The target was the bacterial ATP-dependent Clp protease proteolytic subunit.

Target sequence: MAHNQYQIPIVIEKSGRGERAYDIYSRLLKDRIIFIGGGIDDDVANLVVAQLLFLSNEDAKADISIYINSPGGSVTAGLAIYDTMQFVRPDVATYCCGMAASMGAILLAGGTMGKRFTLPNSRVLIHQPLISGVVTGPATELDIAAREIIRLRKRLYEILAGHTKQSYEQVERDCDRNKWLDAEEAVKYGCVDQVLQHMPESLRQPSEGGGLEP

Starting minibinder sequence: GLREVSDEEIERVKTADDLLELLSDMRRNYRRELRRILARGDEGEARELRRRHISNVARVQITYIRQRRR

All structures and effects described here were predicted by computation, and none was measured in an experiment.

## Design 1

The starting binder, the first template, received D17L, E21D, S24A and R50M, and the modelled interface deteriorated sharply. In the template's helix 2, D17 and E21 formed salt bridges with target K30 and R20, respectively, and S24 hydrogen-bonded to target D23 and S26. In helix 3, R50 paired with target D41 and D43. The variant could not be placed reliably on the target. Disturbing so much polar pairing was a plausible cause, but no single edit could be blamed.

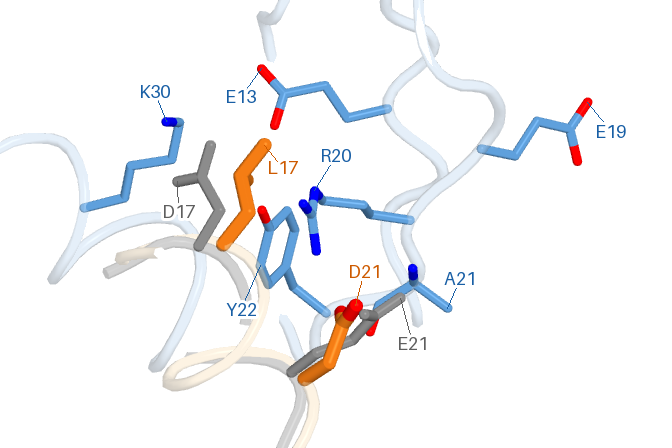
D17L and E21D are overlaid on the template's pose near target R20, Y22 and K30, with old side chains in gray, new ones in orange and target residues in blue. Only one of the repeated predictions is pictured each time, with dashes for its possible hydrogen bonds; some don't hold up in repeat predictions, and the text doesn't count them.

## Design 2

The helix 2 edits L23T and R31Q had an essentially neutral predicted effect, and the template was retained. Binder position 23 only grazed the target with either side chain. Q31 kept the arginine's contact with target I8 and hydrogen-bonded to the backbone of I8 instead of Y6, perhaps an even exchange. Elsewhere, binder Q61 lost its packing against target A50.

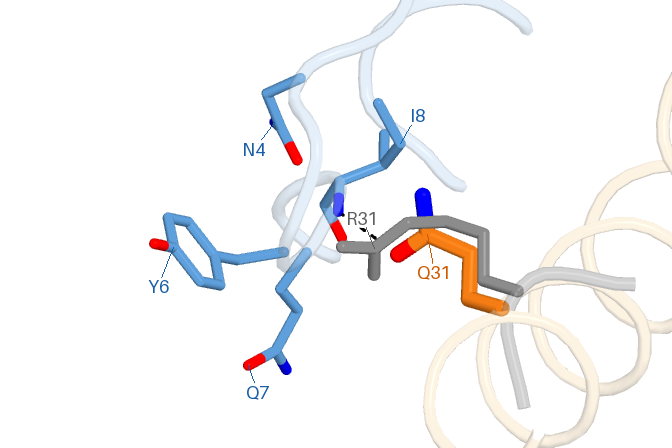
R31Q is shown with target Y6, Q7 and I8.

## Design 3

With E21Q and E43M, the predicted effect was strongly negative. Binder E21 had engaged both the side chain of target R20 and the backbone of A21, whereas E43, in helix 3, had no persistent target contact. Glutamine preserves glutamate's length but not its charge, so a lost salt bridge may have contributed, although no dependable bound structure emerged to show it.

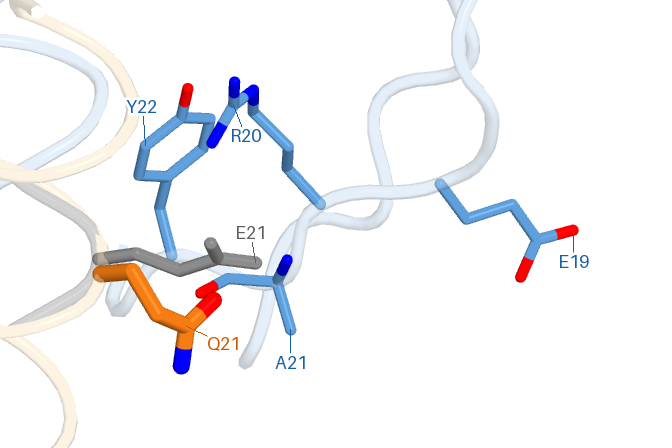
E21Q is overlaid on the template's pose beside target R20, A21 and Y22.

## Design 4

After D18E, S24A, R31Y and I54L, the modelled interface deteriorated. In the template, D18 paired with target R20, R31 lay against target I8, and I54 rested on target D43 and L47. The new contacts were uncertain. Alanine could not have kept the serine's side-chain hydrogen bonds around target D23, but its effect was inseparable from the others.

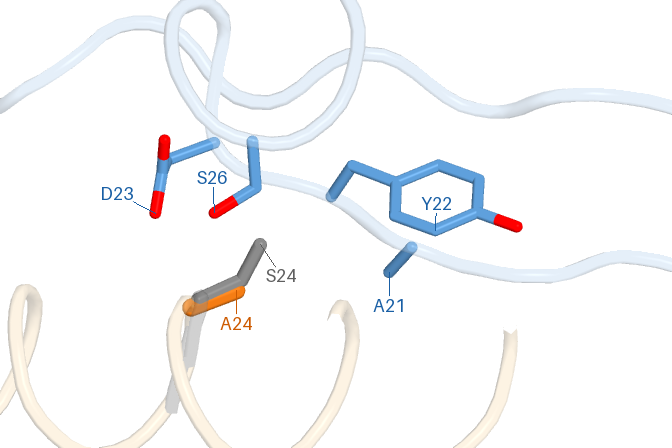
S24A is shown with target Y22, D23 and S26.

## Design 5

Combining S24T with E43M caused a large deterioration of the modelled interface. Threonine retains a hydroxyl like the one serine offered target D23, and binder E43 had no regular partner on the target. With the variant's placement unresolved, contacts did not explain the result. E43M had also appeared in design 3, which cast suspicion on it without isolating it.

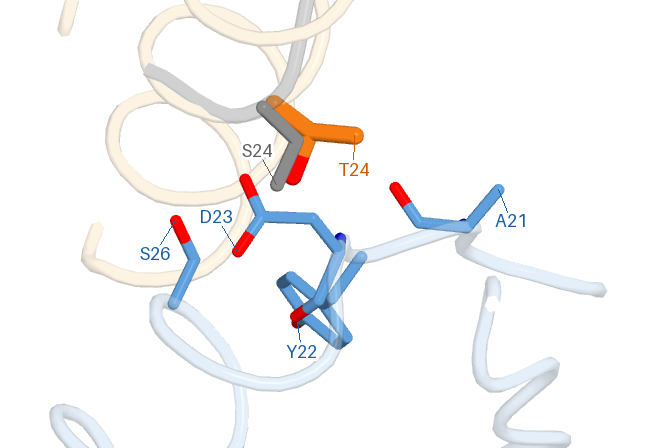
S24T is overlaid on the template's pose near target Y22, D23 and S26.

## Design 6

The edits S24T, Y30Q, I54L and Y64F had a negative predicted effect. Binder Y30 had made no lasting target contact, while Y64 lay against target F54. The edits at 24, 54 and 64 were chemically conservative, yet no reliable binding arrangement was found, and the cause remained open.

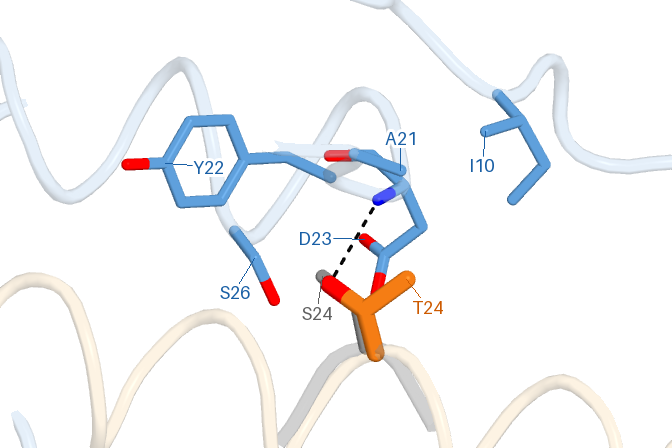
S24T appears among target I10, Y22, D23 and S26.

## Design 7

When S24T was paired with R31H, the modelled interface improved, and this design became the template. T24 kept the packing against target Y22 and D23 and the hydrogen bonds to D23, but not the bond to S26. H31 stayed against target I8 without the arginine's bond to the Y6 backbone. Binder L20 exchanged contact with target F54 for S26, and binder A58 gained target N46.

Threonine's extra methyl group may have altered how the helix settled, but neither edit could be credited alone. Designs 5 and 6 also contained S24T, so an edit's companions evidently mattered.

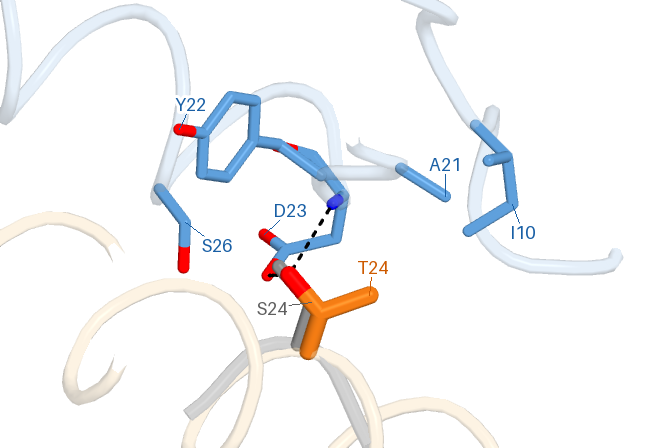
S24T is shown beside target I10, Y22, D23 and S26.

## Design 8

The predicted effect of E21L, R35L, E43Y and A46W was strongly negative. In the template, E21 paired with target R20 and R35 touched target Q7, while E43 and A46 had no consistent target contacts. The variant's position was uncertain. Leucine at 21 could not form a salt bridge, and the added hydrophobic surface may also have suited these helices poorly.

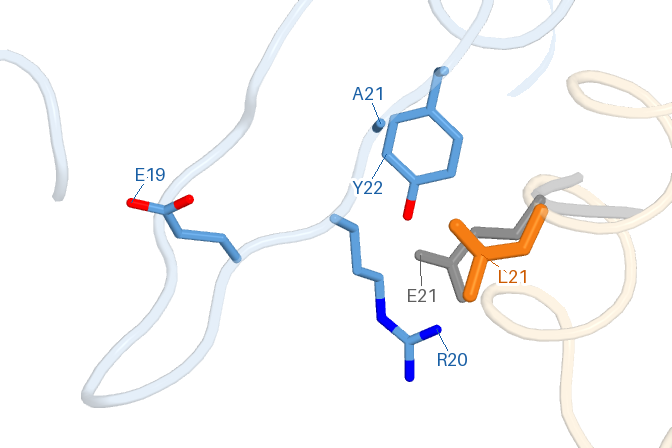
E21L is overlaid on the template's pose near target R20, A21 and Y22.

## Design 9

The helix 3 edits V57A and Q61I improved the modelled interface greatly, and both were carried forward. Binder Q61 had only skimmed a largely nonpolar target patch of L29, L47, A50, Q51 and F54, whereas I61 packed against A50 and F54. A57 gave up most of the valine's contact with target L47, but binder A58 gained that residue, and binder I54 reached target V44. Binder R27 gained packing against target Y25 but lost a hydrogen bond to S26, and binder R50 lost its salt bridge to target D41.

A branched hydrocarbon probably suited this patch better than a polar amide, and the smaller residue at 57 may have let the helix sit closer. The two contributions were not separated.

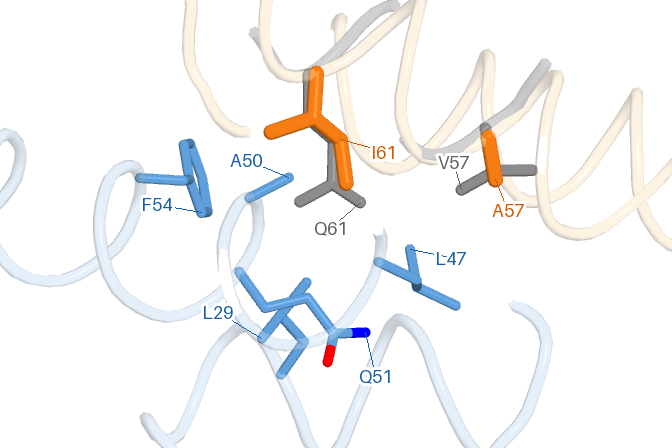
Q61I and V57A are shown with target L47, A50 and F54.

## Design 10

With E21D and A58L, the modelled interface deteriorated severely. D21 still formed a salt bridge with target R20 but lost the packing against Y22 and the hydrogen bond to the A21 backbone. Aspartate is one methylene shorter than glutamate, which suggested that reach mattered as well as charge. L58 kept target N46 but lost L47, and binder I54 lost target V44 and L47, so added bulk under helix 3 was another possible cause.

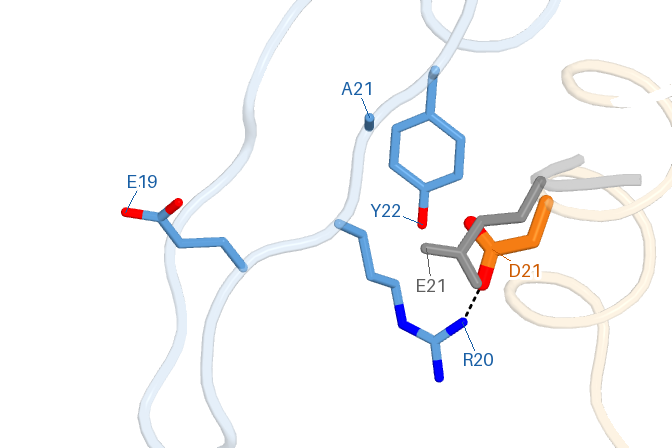
E21D is shown with target R20, A21 and Y22.

## Design 11

Together, H31Y, I54L, I62L and R69N had a positive predicted effect and gave a new template. Where H31 had touched only target I8, Y31 extended along Y6, Q7 and I8. N69, in a loop near the binder's end, hydrogen-bonded to target N57, whereas the arginine had found no stable partner. L62 kept target A50, while L54 retained target D43 but lost V44 and L47. Binder R50 regained its salt bridge to target D41 as R51 lost one to D43.

The larger ring and the new hydrogen bond were plausible gains. Y31 and L54 had both appeared in design 4, however, so they did not guarantee improvement.

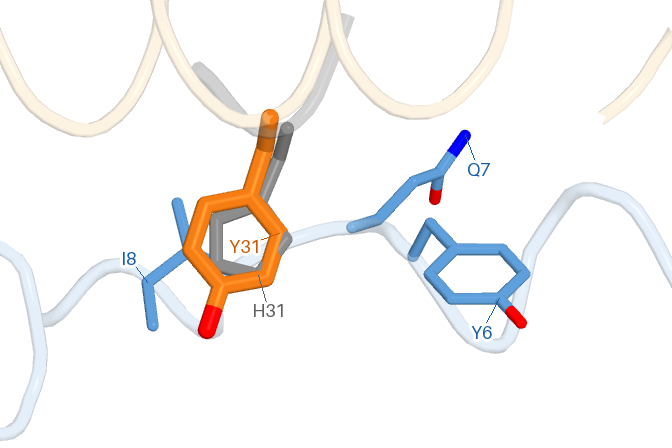
H31Y is shown beside target Y6, Q7 and I8.

## Design 12

A strongly negative predicted effect followed T24A, R27L, Y30F and R35K. A24 still lay against target Y22 and D23 but no longer hydrogen-bonded to D23. L27 kept contact with target I8 and D23 while losing the D23 salt bridge, the S26 hydrogen bond and the Y25 packing. Contacts at binder positions 30 and 35 were unchanged. The likeliest explanation was that target D23 remained covered but lost its polar partners, a costly state for a carboxylate.

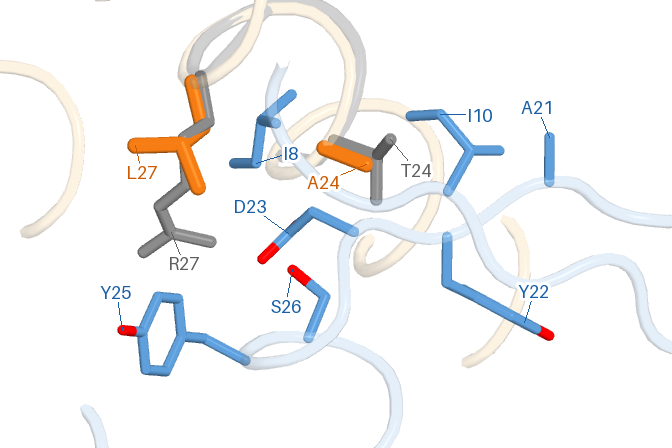
T24A and R27L are shown with target I8, Y22, D23, Y25 and S26.

## Design 13

The modelled interface deteriorated with Y31H, R35L, L62E and N69R. The reversions at 31 and 69 gave up packing against target Y6 and Q7 and the hydrogen bond to target N57, consistent with the reading of design 11. In addition, L35 only brushed target Y6, where arginine had packed, and E62 placed a charge beside nonpolar target A50. Any of these could have contributed.

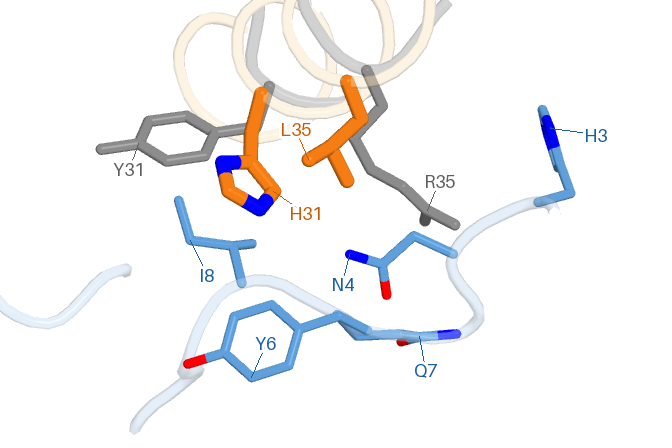
Y31H and R35L appear with target N4, Y6, Q7 and I8.

## Design 14

A16K and D17E left the modelled interface about as favorable as before, and neither was adopted. K16 kept the alanine's contact with target F54 and added target E58. E17 stayed against target R20 but lost the aspartate's hydrogen bond to Y22 and salt bridge to K30. The gain and losses may have cancelled, or each may have mattered little.

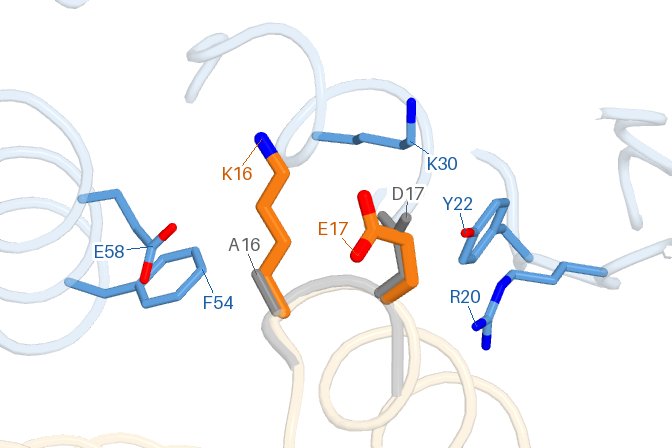
D17E and A16K are shown with target R20, Y22, K30, F54 and E58.

## Design 15

For A16W with L34V, the predicted effect was negative. W16 reached target K30 and E58 as well as F54, while binder position 34 had no sustained target contact before or after. Binder A58 regained target L47, but N69 lost its hydrogen bond to target N57. The bulky indole may have shifted the binder; broader contact did not in itself make a better design.

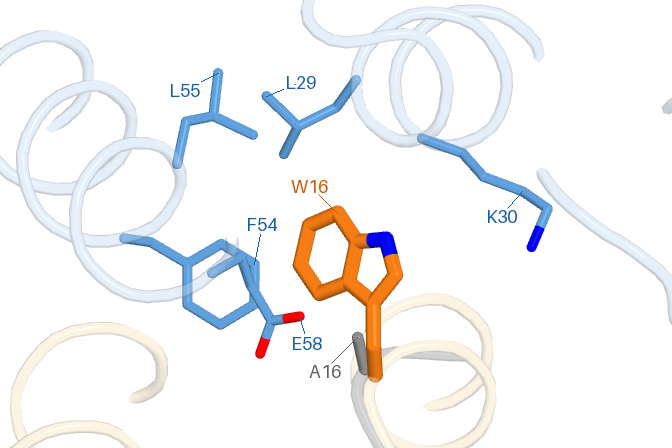
A16W appears among target K30, F54 and E58.

## Design 16

D17V, D18G, L19Y and Y31H made the modelled interface deteriorate steeply. V17 lost the polar bonds to target Y22 and K30, G18 lost the salt bridge to target R20, and H31 again touched only target I8. Y19 rested on target F54 as leucine had. The accumulated losses probably accounted for the result, and glycine may also have destabilized helix 2.

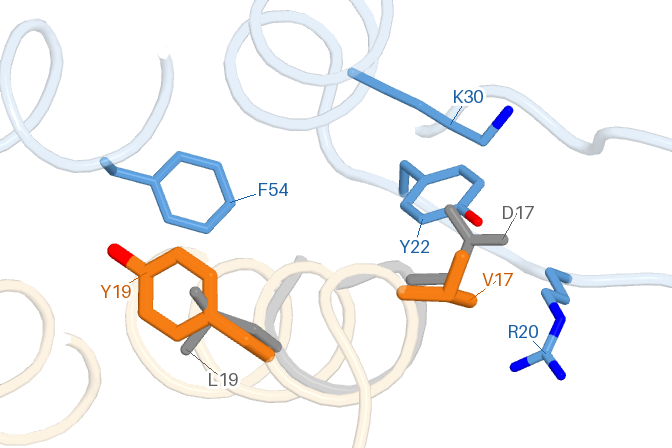
D17V and L19Y are shown with target R20, Y22, K30 and F54.

## Design 17

The edits E21D, R50A, A58E and L62F had a large negative predicted effect. As in design 10, D21 kept target R20 but lost Y22 and the A21 backbone. A50 in the binder gave up the salt bridge to target D41, and its E58 brought a charge against target N46. F62 added target L53, and binder R68 paired with target E58, but binder I61 and N69 lost target F54 and N57, respectively. Short reach at 21 and crowding along helix 3 were both plausible causes.

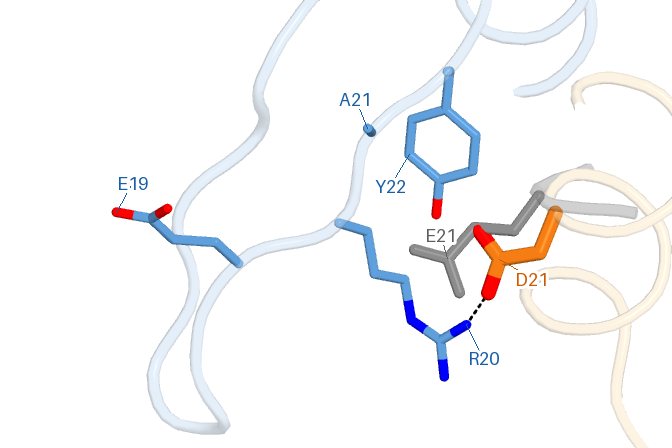
E21D appears beside target R20, A21 and Y22.

## What the target wants from a binder

Design 11 was the best overall, with a modelled interface greatly improved over the start. It carried S24T, R31Y, I54L, V57A, Q61I, I62L and R69N.

Final sequence: GLREVSDEEIERVKTADDLLELLTDMRRNYYRELRRILARGDEGEARELRRRHLSNAARVILTYIRQRNR

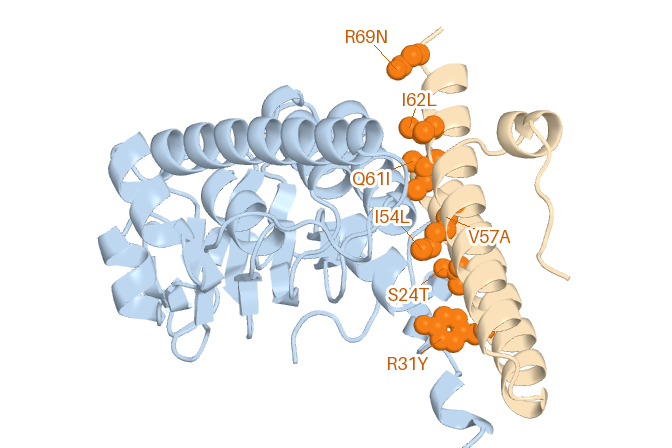
The whole final complex is shown with the target in pale blue, the binder in pale orange and side chains that differ from the start as orange spheres.

Because edits always came in groups, the preferences of individual positions remained inferences. Along binder helix 2, the predictions favored polar groups matched to the target: acidic residues at 17 and 18 near target K30 and R20, a glutamate at 21 reaching target R20 and the A21 backbone, and a threonine at 24 with an arginine at 27 to satisfy target D23. Binder L20 supplied nonpolar packing among them, and tyrosine at 31 covered target Y6 to I8.

Along helix 3, the predictions favored hydrophobic side chains against target A50, L53 and F54. Isoleucine at 61, together with alanine at 57, gave the largest improvement, with binder L62, Y64 and I65 lining the same patch. At the edges, binder R50 paired with target D41, and asparagine at 69 with target N57.

The predictions disfavored designs that shortened or neutralized binder E21, stripped the polar partners from target D23, enlarged binder A58 or put tryptophan at 16. Designs replacing binder E43 also fared badly, although its contacts offered no reason.